The target is the chromophore lyase CpcT/CpeT (cpcT) from Paulinella chromatophora.

Target sequence: MSASLSQLVHQLSARFNNQQQAFDNPPLYAHIVVNCRPLVHLLPGSLLIEQSYAMDPLKPYRIRVLRAQTRDEKLIIFSYSLSDEQKYWGSVYEPERMLKIEEKDLQAIEGCNYIVRKKNSNFIGEVEPGCRCLVDRKGVTTYIVSKFELTNKGEMRTLDRGHNPVTHEQLWGSLGGVFEFNRTTDFSKEIPYDWIEEWKK

Starting antibody Fv (each chain numbered sequentially, with H: marking heavy-chain residues, L: light-chain residues and no prefix the target's): VH: QVQLVQSGSELKKPGASVKVSCKASGYTFTQYDMNWVRQAPGQGLEWMGWINPRTGDTTYAQGFTGRFVFSLDTSVSTAYLQISSLKAEDTAVYYCAKGFYGGWYEFDSWGQGTLVTVSS VL: DIQLTQSPSFLSASVGDRVTITCRASQGIDFLLAWYQQKPGKAPKLLINYASSTQSGVPSRFSGSGSGTEFTLTISSLQPEDFATYYCQQYNNWPTFGGGTKVEIK

This is the structural model for those sequences.
Amino acid sequence: MSASLSQLVHQLSARFNNQQQAFDNPPLYAHIVVNCRPLVHLLPGSLLIEQSYAMDPLKPYRIRVLRAQTRDEKLIIFSYSLSDEQKYWGSVYEPERMLKIEEKDLQAIEGCNYIVRKKNSNFIGEVEPGCRCLVDRKGVTTYIVSKFELTNKGEMRTLDRGHNPVTHEQLWGSLGGVFEFNRTTDFSKEIPYDWIEEWKK
Amino acid sequence: QVQLVQSGSELKKPGASVKVSCKASGYTFTQYDMNWVRQAPGQGLEWMGWINPRTGDTTYAQGFTGRFVFSLDTSVSTAYLQISSLKAEDTAVYYCAKGFYGGWYEFDSWGQGTLVTVSS
Amino acid sequence: DIQLTQSPSFLSASVGDRVTITCRASQGIDFLLAWYQQKPGKAPKLLINYASSTQSGVPSRFSGSGSGTEFTLTISSLQPEDFATYYCQQYNNWPTFGGGTKVEIK
């Protein structure tokens, strides 16, 4: 289990880009960059994630802190929002700004954790059951359905959709379906050795 | 709108072969895995395995590793189930079913089913 | 293989009744269980995945609960269109299905 947790954090610690998919399929897929980078000063497994359109990388449409952990022999990625999110936009490109994120700035997002399984050499994850990961937009509440596959070759497939919590009708999300990312920059060497040693215990 | 449209029913003699097709529309065929499920008359559902259209890799459930072959043609968004050396016990409805990754996610869309009848 | 035992195998009920169907797994499967409805001559339809996550287009009278080894599907007020066979399916490992529960008009 500790080997799988370390592998998961190593494979997540990267910049991902769906350029090929976006170029081959306009306008079905927006060109997205996902940066997921270790927050080396926080608890083990902490990652800053910024999701942005490639044309506007310093204005992410989603910024979160993730924390990958083992709980009861299961892999879980805990999700946290940041107090004052806009203050930290683009920090994934500026390590000195990443260091300013403190544990007190993290707010656990109830129902938005990912349950992760390792199947063959791939990690697959899905947001917690029960349709409980809620997001409000202009007075409309949706719940998020989110799935991912992360291969041992650096491929990442994601499916993210928002649904009406009463009717379960899909209200937003990809028109074309699954986003297909490739690893373009490796951040795994930034993972502190202390984290790896802690996971062995 | 996701649709999985299967080929029509088949009446076969023991020893023959059959090839069932499952044509997908309303989603990108290569983004989901295709599973096959068998239902004998008056019986429950039995998972047969899956094929990954991204890699061509197949997985067969125990009991389906010999005479059953999954294949696909991505140019026409179609998956196939071929059954050789048909036996009377192969009489069943065969469904295709779409899942995000292998058989490790729910089957969110199903074909209408193809009845294969094997009788002497 | 992970075996799923559904109970009851048959259930007679009237329109308006509350119906509870149980699925018991031979080993722990966390939340990795789906429920399907199948009407005669039709393909199964996904109702609930991940034990309790209701699918789009599924009426609110359907709900799922449970974790580990014991799971339930509840229909709070049975409607005429709900007379069907219901199957549970686990996907913690190679998929297996429960034996089904046929719900018939009383």

All structures and binding effects described here are computed predictions, not measurements.

Round 1 makes the mutation H:K98->R in CDR-H3, where the lysine has no stable contact with the target. The calculation slightly favors the change, and it is carried forward. The arginine lies near target R161, a pairing of like charges that would normally repel, so the contacts do not explain the small gain.

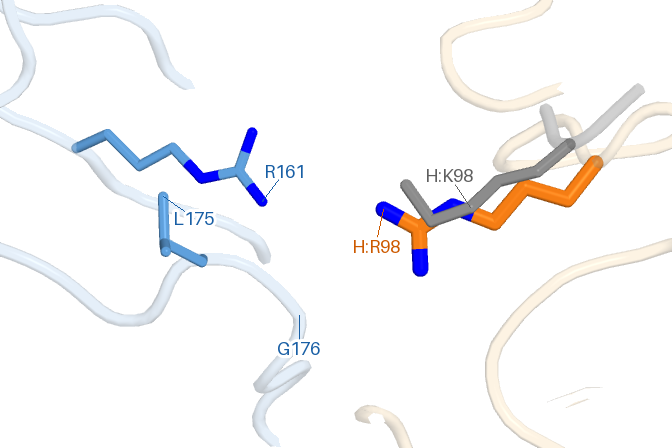
H:K98->R with target R161, L175 and G176, showing the old side chain in gray, the new one in orange and target residues in blue. Throughout, dashed lines are the polar contacts of just the one model drawn; the discussion ignores those that don't recur across predictions.

Round 2 tries L:Y91->H in CDR-L3, where the tyrosine's backbone hydrogen-bonds to target R117. The mutation is predicted to impair binding severely and is dropped. The antibody can no longer be placed reliably on the target. Histidine has the same backbone atoms, so the larger aromatic ring may be what holds the loop in position for that bond.

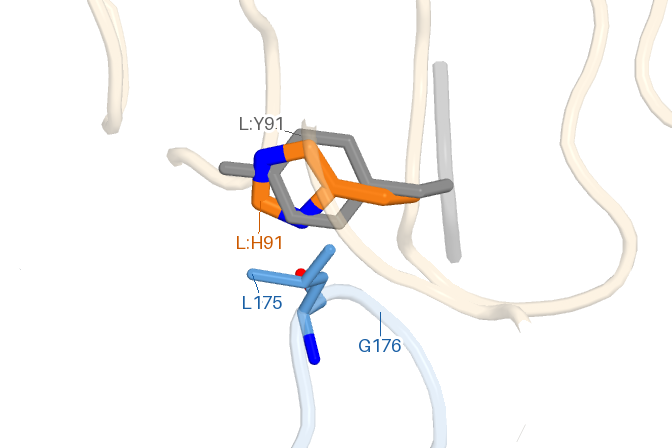
L:Y91->H with target L175 and G176, the previous binder overlaid on the new pose.

Round 3 moves one residue along with L:N92->H. This asparagine hydrogen-bonds through its backbone to target K119. The calculation strongly disfavors histidine, so asparagine stays. The modelled complex is too uncertain to interpret, though a bulkier ring may distort a loop shape that asparagine accommodates easily.

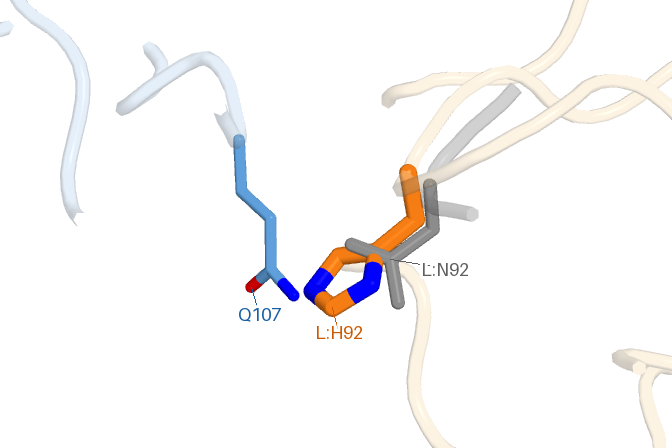
L:N92->H with target Q107, the previous binder overlaid on the new pose.

Round 4 combines H:F100->Y with L:Y91->K. H:F100, in CDR-H3, rests against target K147, F148, R157, L159 and V178 and makes a backbone hydrogen bond to R157, while L:Y91 has its backbone bond to R117. The pair is predicted to impair binding greatly and is rejected. No dependable pose emerges. A hydroxyl may be hard to bury at H:100, or lysine may fail to support CDR-L3, but the two effects cannot be separated.

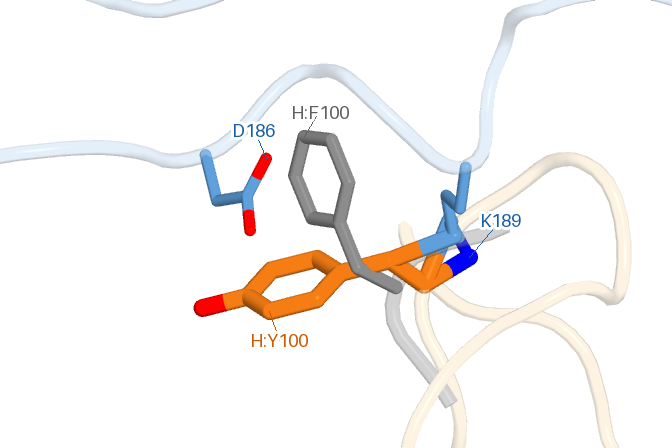
H:F100->Y with target D186 and K189, the previous binder overlaid on the new pose.

Round 5 pairs H:W104->Y in CDR-H3 with L:N49->Y in the framework. The tryptophan lies against target K119 and N120 and bonds to R117 through its backbone, whereas the asparagine only grazes E126. This pair is predicted to improve binding, and both mutations join the best design so far.

H:Y104 keeps the R117 bond and the K119 contact but gives up N120, and L:Y49 just brushes E126 and V145. Elsewhere, L:S53 and L:S56 gain hydrogen bonds to the backbones of target G130 and H168, respectively. The benefit may therefore come from CDR-L2 settling closer to the target, although neither mutation can be credited alone.

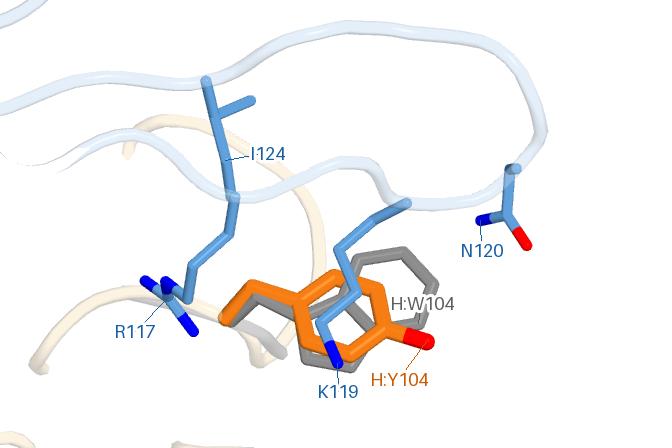
H:W104->Y with target R117, K119, N120 and I124.

Round 6 tests L:D30->S in CDR-L1, where the aspartate touches target K74 and forms a salt bridge with it. Serine is heavily disfavored by the calculation and is not kept. The variant has no trustworthy binding pose. A likely reason is that a short, neutral side chain cannot replace the attraction between a carboxylate and the lysine.

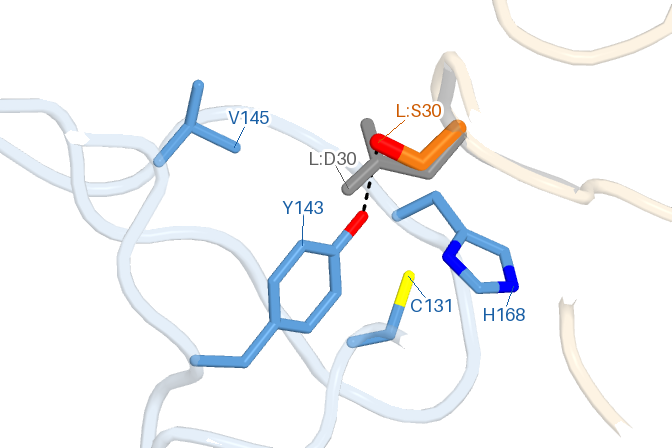
L:D30->S with target C131, Y143, V145 and H168, the previous binder overlaid on the new pose.

Round 7 introduces H:Y105->F, L:D30->H and L:F31->K. H:Y105, in CDR-H3, lies across target I124, E126 and K147 and hydrogen-bonds to the backbone of G125. L:D30 pairs with K74, and L:F31 contacts I115 and P129. Together the mutations are predicted to impair binding sharply, and all are discarded.

With the pose uncertain, only the chemistry offers clues. Phenylalanine lacks the hydroxyl for the G125 bond, and CDR-L1 trades an acid and a hydrophobic ring for a more positive surface near target K74. Any of these changes could contribute.

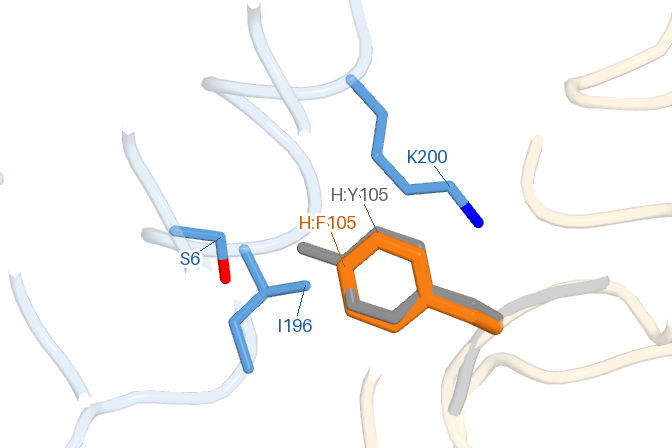
H:Y105->F with target S6, I196 and K200, the previous binder overlaid on the new pose.

Round 8 makes H:Y101->Q in CDR-H3 and L:L32->D in CDR-L1. The tyrosine hydrogen-bonds to target N122 and leans on I124 and E149, while the leucine touches R117. Predicted binding is essentially unchanged, and the best design so far stays as it is.

H:Q101 still contacts I124 and E149 and now hydrogen-bonds to E149, and L:D32 adds a salt bridge to its contact with R117. H:T28 gains a bond to Y29, and H:F100 gains packing against L159. However, the bond from H:Q31 to E180, the contact of H:Y32 with V178 and the salt bridge from L:D30 to K74 disappear. Gains and losses appear to cancel, which is why a new salt bridge has to be weighed against the whole interface.

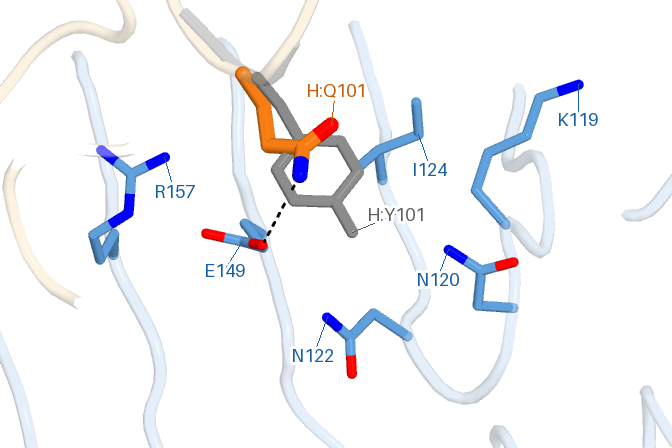
H:Y101->Q with target K119, N120, N122, I124, E149 and R157.

Round 9 brings together L:F31->Y, L:L32->Y and L:S53->T. The phenylalanine contacts target I115 and P129, the leucine touches R117, and the CDR-L2 serine bonds to the backbone of G130. The calculation favors this set, and all three mutations are carried forward.

L:Y31 stays on P129, L:Y32 both lies against R117 and hydrogen-bonds to it, and L:T53 exchanges the G130 bond for packing against C131. L:N92 gains a backbone bond to R117 and H:F100 gains contact with L159, while L:Y50 loses a bond to the backbone of E126. Tyrosine suits an arginine partner because it offers both a flat ring and a polar tip. Fuller engagement of R117 is thus a plausible explanation, though no mutation is tested alone.

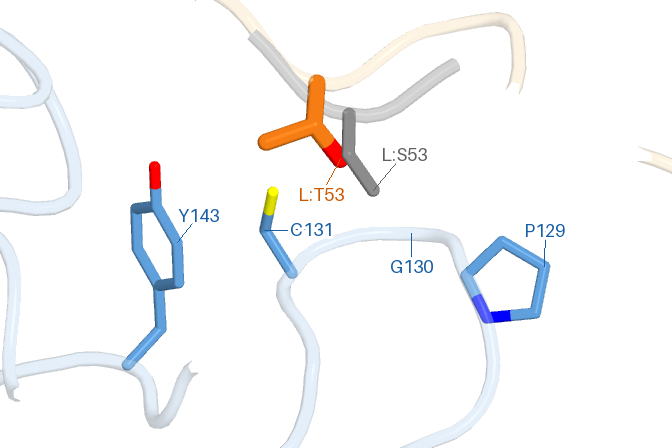
L:S53->T with target P129, G130, C131 and Y143.

Round 10 applies H:F100->L along with the reversions L:Y31->F and L:Y32->L. H:F100 occupies the patch formed by target K147, F148, R157, L159 and V178, and the two tyrosines engage P129 and R117, respectively. The combination is strongly disfavored by the calculation and is set aside.

H:L100 retains K147, V178 and the backbone bond to R157, but no longer packs against F148, R157 or L159. L:F31 regains I115, and L:L32 touches R117 without a hydrogen bond. The heavy chain also shifts its contacts: H:V2 and H:Y27 reach G176 and H:Q31 leans on Y29, but H:Q31 loses its E180 bond and H:Y32 loses R161 and G176. A less well filled patch and a looser hold on R117 probably both matter.

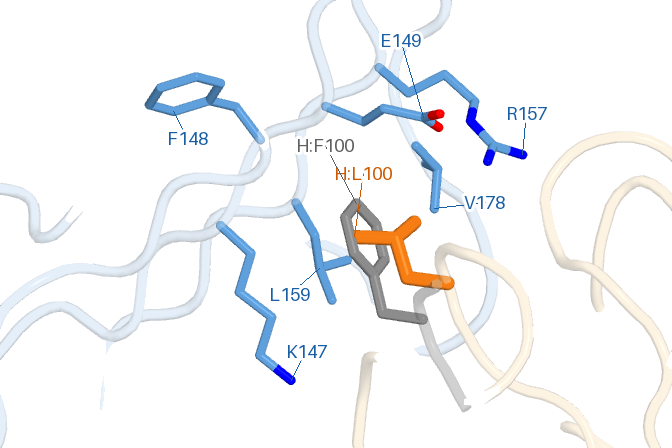
H:F100->L with target K147, F148, E149, R157, L159 and V178.

Round 11 tries H:Y105->Q with L:Y91->W. H:Y105 covers target I124, E126 and K147 and bonds to the G125 backbone, and L:Y91 makes its backbone bond to R117. The pair is predicted to impair binding, so both tyrosines remain.

H:Q105 hydrogen-bonds to E126 and K147 but lacks the ring's packing, while L:W91 preserves the R117 bond. New contacts link H:Q31 to E180, H:Y101 to N122 and L:S56 to the Q170 backbone. Meanwhile H:Y32 leaves G176, H:Y104 leaves I124, and L:Y32 loses its hydrogen bond to R117. The new polar contacts may not repay the lost packing, or the larger tryptophan may disturb its neighbors.

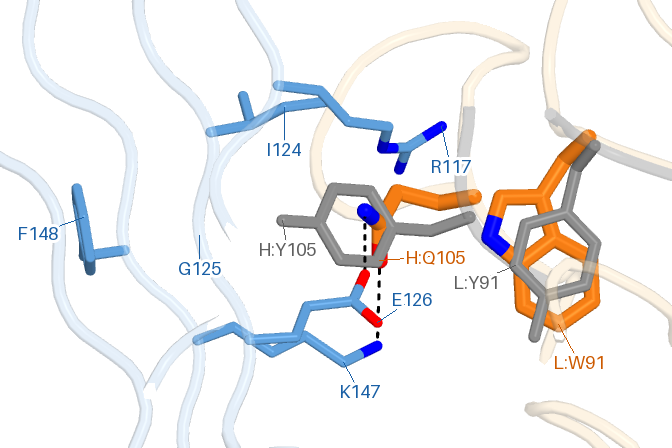
H:Y105->Q and L:Y91->W with target R117, I124, G125, E126, K147 and F148.

Round 12 combines H:R98->D with L:T54->Q. The arginine sits near the like charge of target R161, and the CDR-L2 threonine rests against target H168. The calculation disfavors the pair by a wide margin, and neither is adopted. An acid near R161 looks attractive on charge alone, but there is no reliable pose to show such a pairing or to reveal which mutation is responsible.

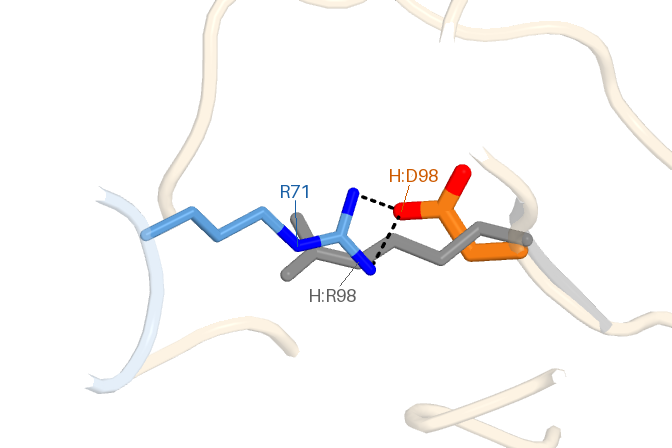
H:R98->D with target R71, the previous binder overlaid on the new pose.

Round 13 makes L:Y31->D and L:Y32->L, replacing the ring on target P129 and the ring that contacts and hydrogen-bonds to R117. These mutations are predicted to impair binding severely, and the tyrosines are retained. The antibody's placement becomes uncertain. Earlier designs hold a defined pose with leucine at L:32, which casts suspicion on the aspartate, a poor partner for proline's nonpolar ring, although this round does not isolate it.

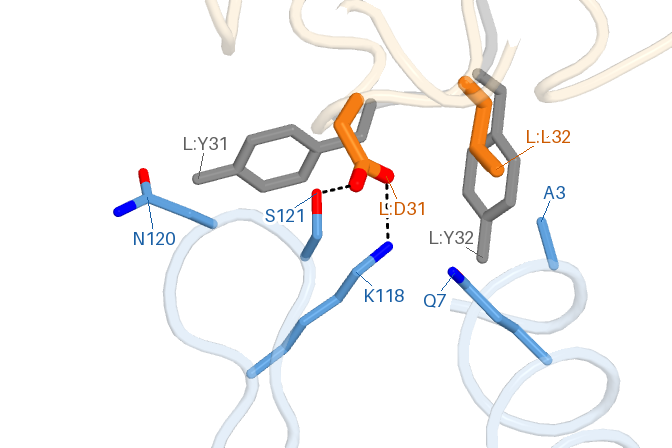
L:Y31->D and L:Y32->L with target A3, Q7, K118, N120 and S121, the previous binder overlaid on the new pose.

Round 14 introduces H:Y32->D in CDR-H1 with H:W50->N and H:R54->E in CDR-H2. H:Y32 hydrogen-bonds to target R161 and contacts G176 and V178, and H:W50 only skims N120. H:R54 forms a salt bridge with E149 while lying against the positively charged R157. The set is heavily disfavored by the calculation and is rejected.

No credible pose is obtained. Acids might seem to complement R157 and R161, but these remove an aromatic contact and could set a negative charge against E149. Losing the tryptophan may also unsettle the antibody's own loops.

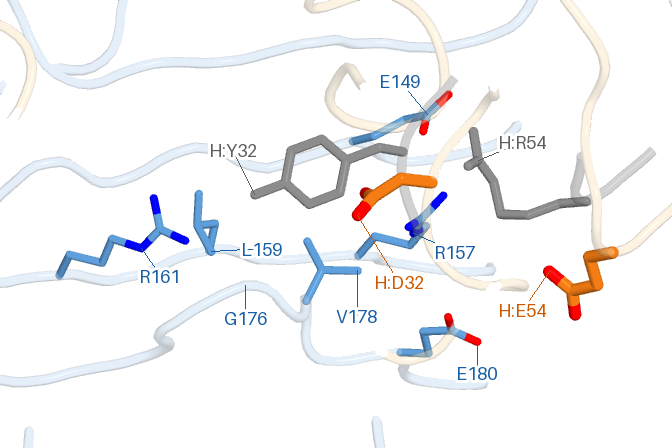
H:Y32->D and H:R54->E with target E149, R157, L159, R161, G176, V178 and E180.

The best design overall is the one from round 9, carrying H:K98->R, H:W104->Y, L:F31->Y, L:L32->Y, L:N49->Y and L:S53->T. Together these are predicted to improve binding greatly over the start, and the interface is modelled with confidence.

Final sequence: VH: QVQLVQSGSELKKPGASVKVSCKASGYTFTQYDMNWVRQAPGQGLEWMGWINPRTGDTTYAQGFTGRFVFSLDTSVSTAYLQISSLKAEDTAVYYCARGFYGGYYEFDSWGQGTLVTVSS VL: DIQLTQSPSFLSASVGDRVTITCRASQGIDYYLAWYQQKPGKAPKLLIYYASTTQSGVPSRFSGSGSGTEFTLTISSLQPEDFATYYCQQYNNWPTFGGGTKVEIK

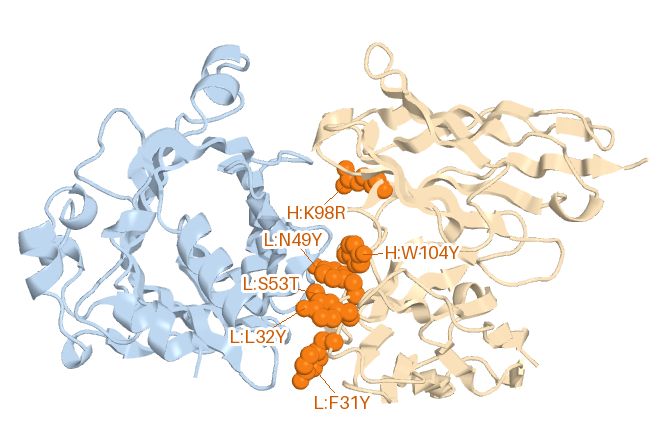
The whole final complex, with the target in pale blue, the binder in pale orange and side chains that differ from the start as orange spheres.

For this target, the predictions favor an aromatic CDR-H3 laid across the exposed strands. Phenylalanine at H:100 covers the patch around target F148, L159 and V178, and tyrosines at H:101, H:104 and H:105 gather around I124 while making hydrogen bonds. Of these positions, H:101 appears able to take glutamine, at least alongside L:D32. H:Q31 and H:Y32 add polar bonds near V178, and H:R54 and H:E106 supply opposite charges for E149 and K147, respectively.

On the light chain, the predictions favor surrounding target R117 with a tyrosine at L:32 and the backbones of L:Y91 and L:N92. They also favor an acid at L:30 facing K74, an aromatic ring at L:31 on P129, and small hydroxyl-bearing residues in CDR-L2 near target C131 and H168. They argue against replacing several interface rings with smaller or charged side chains, adding acids merely because a target arginine is close, and assuming that a side chain is free to change because only its backbone touches the target.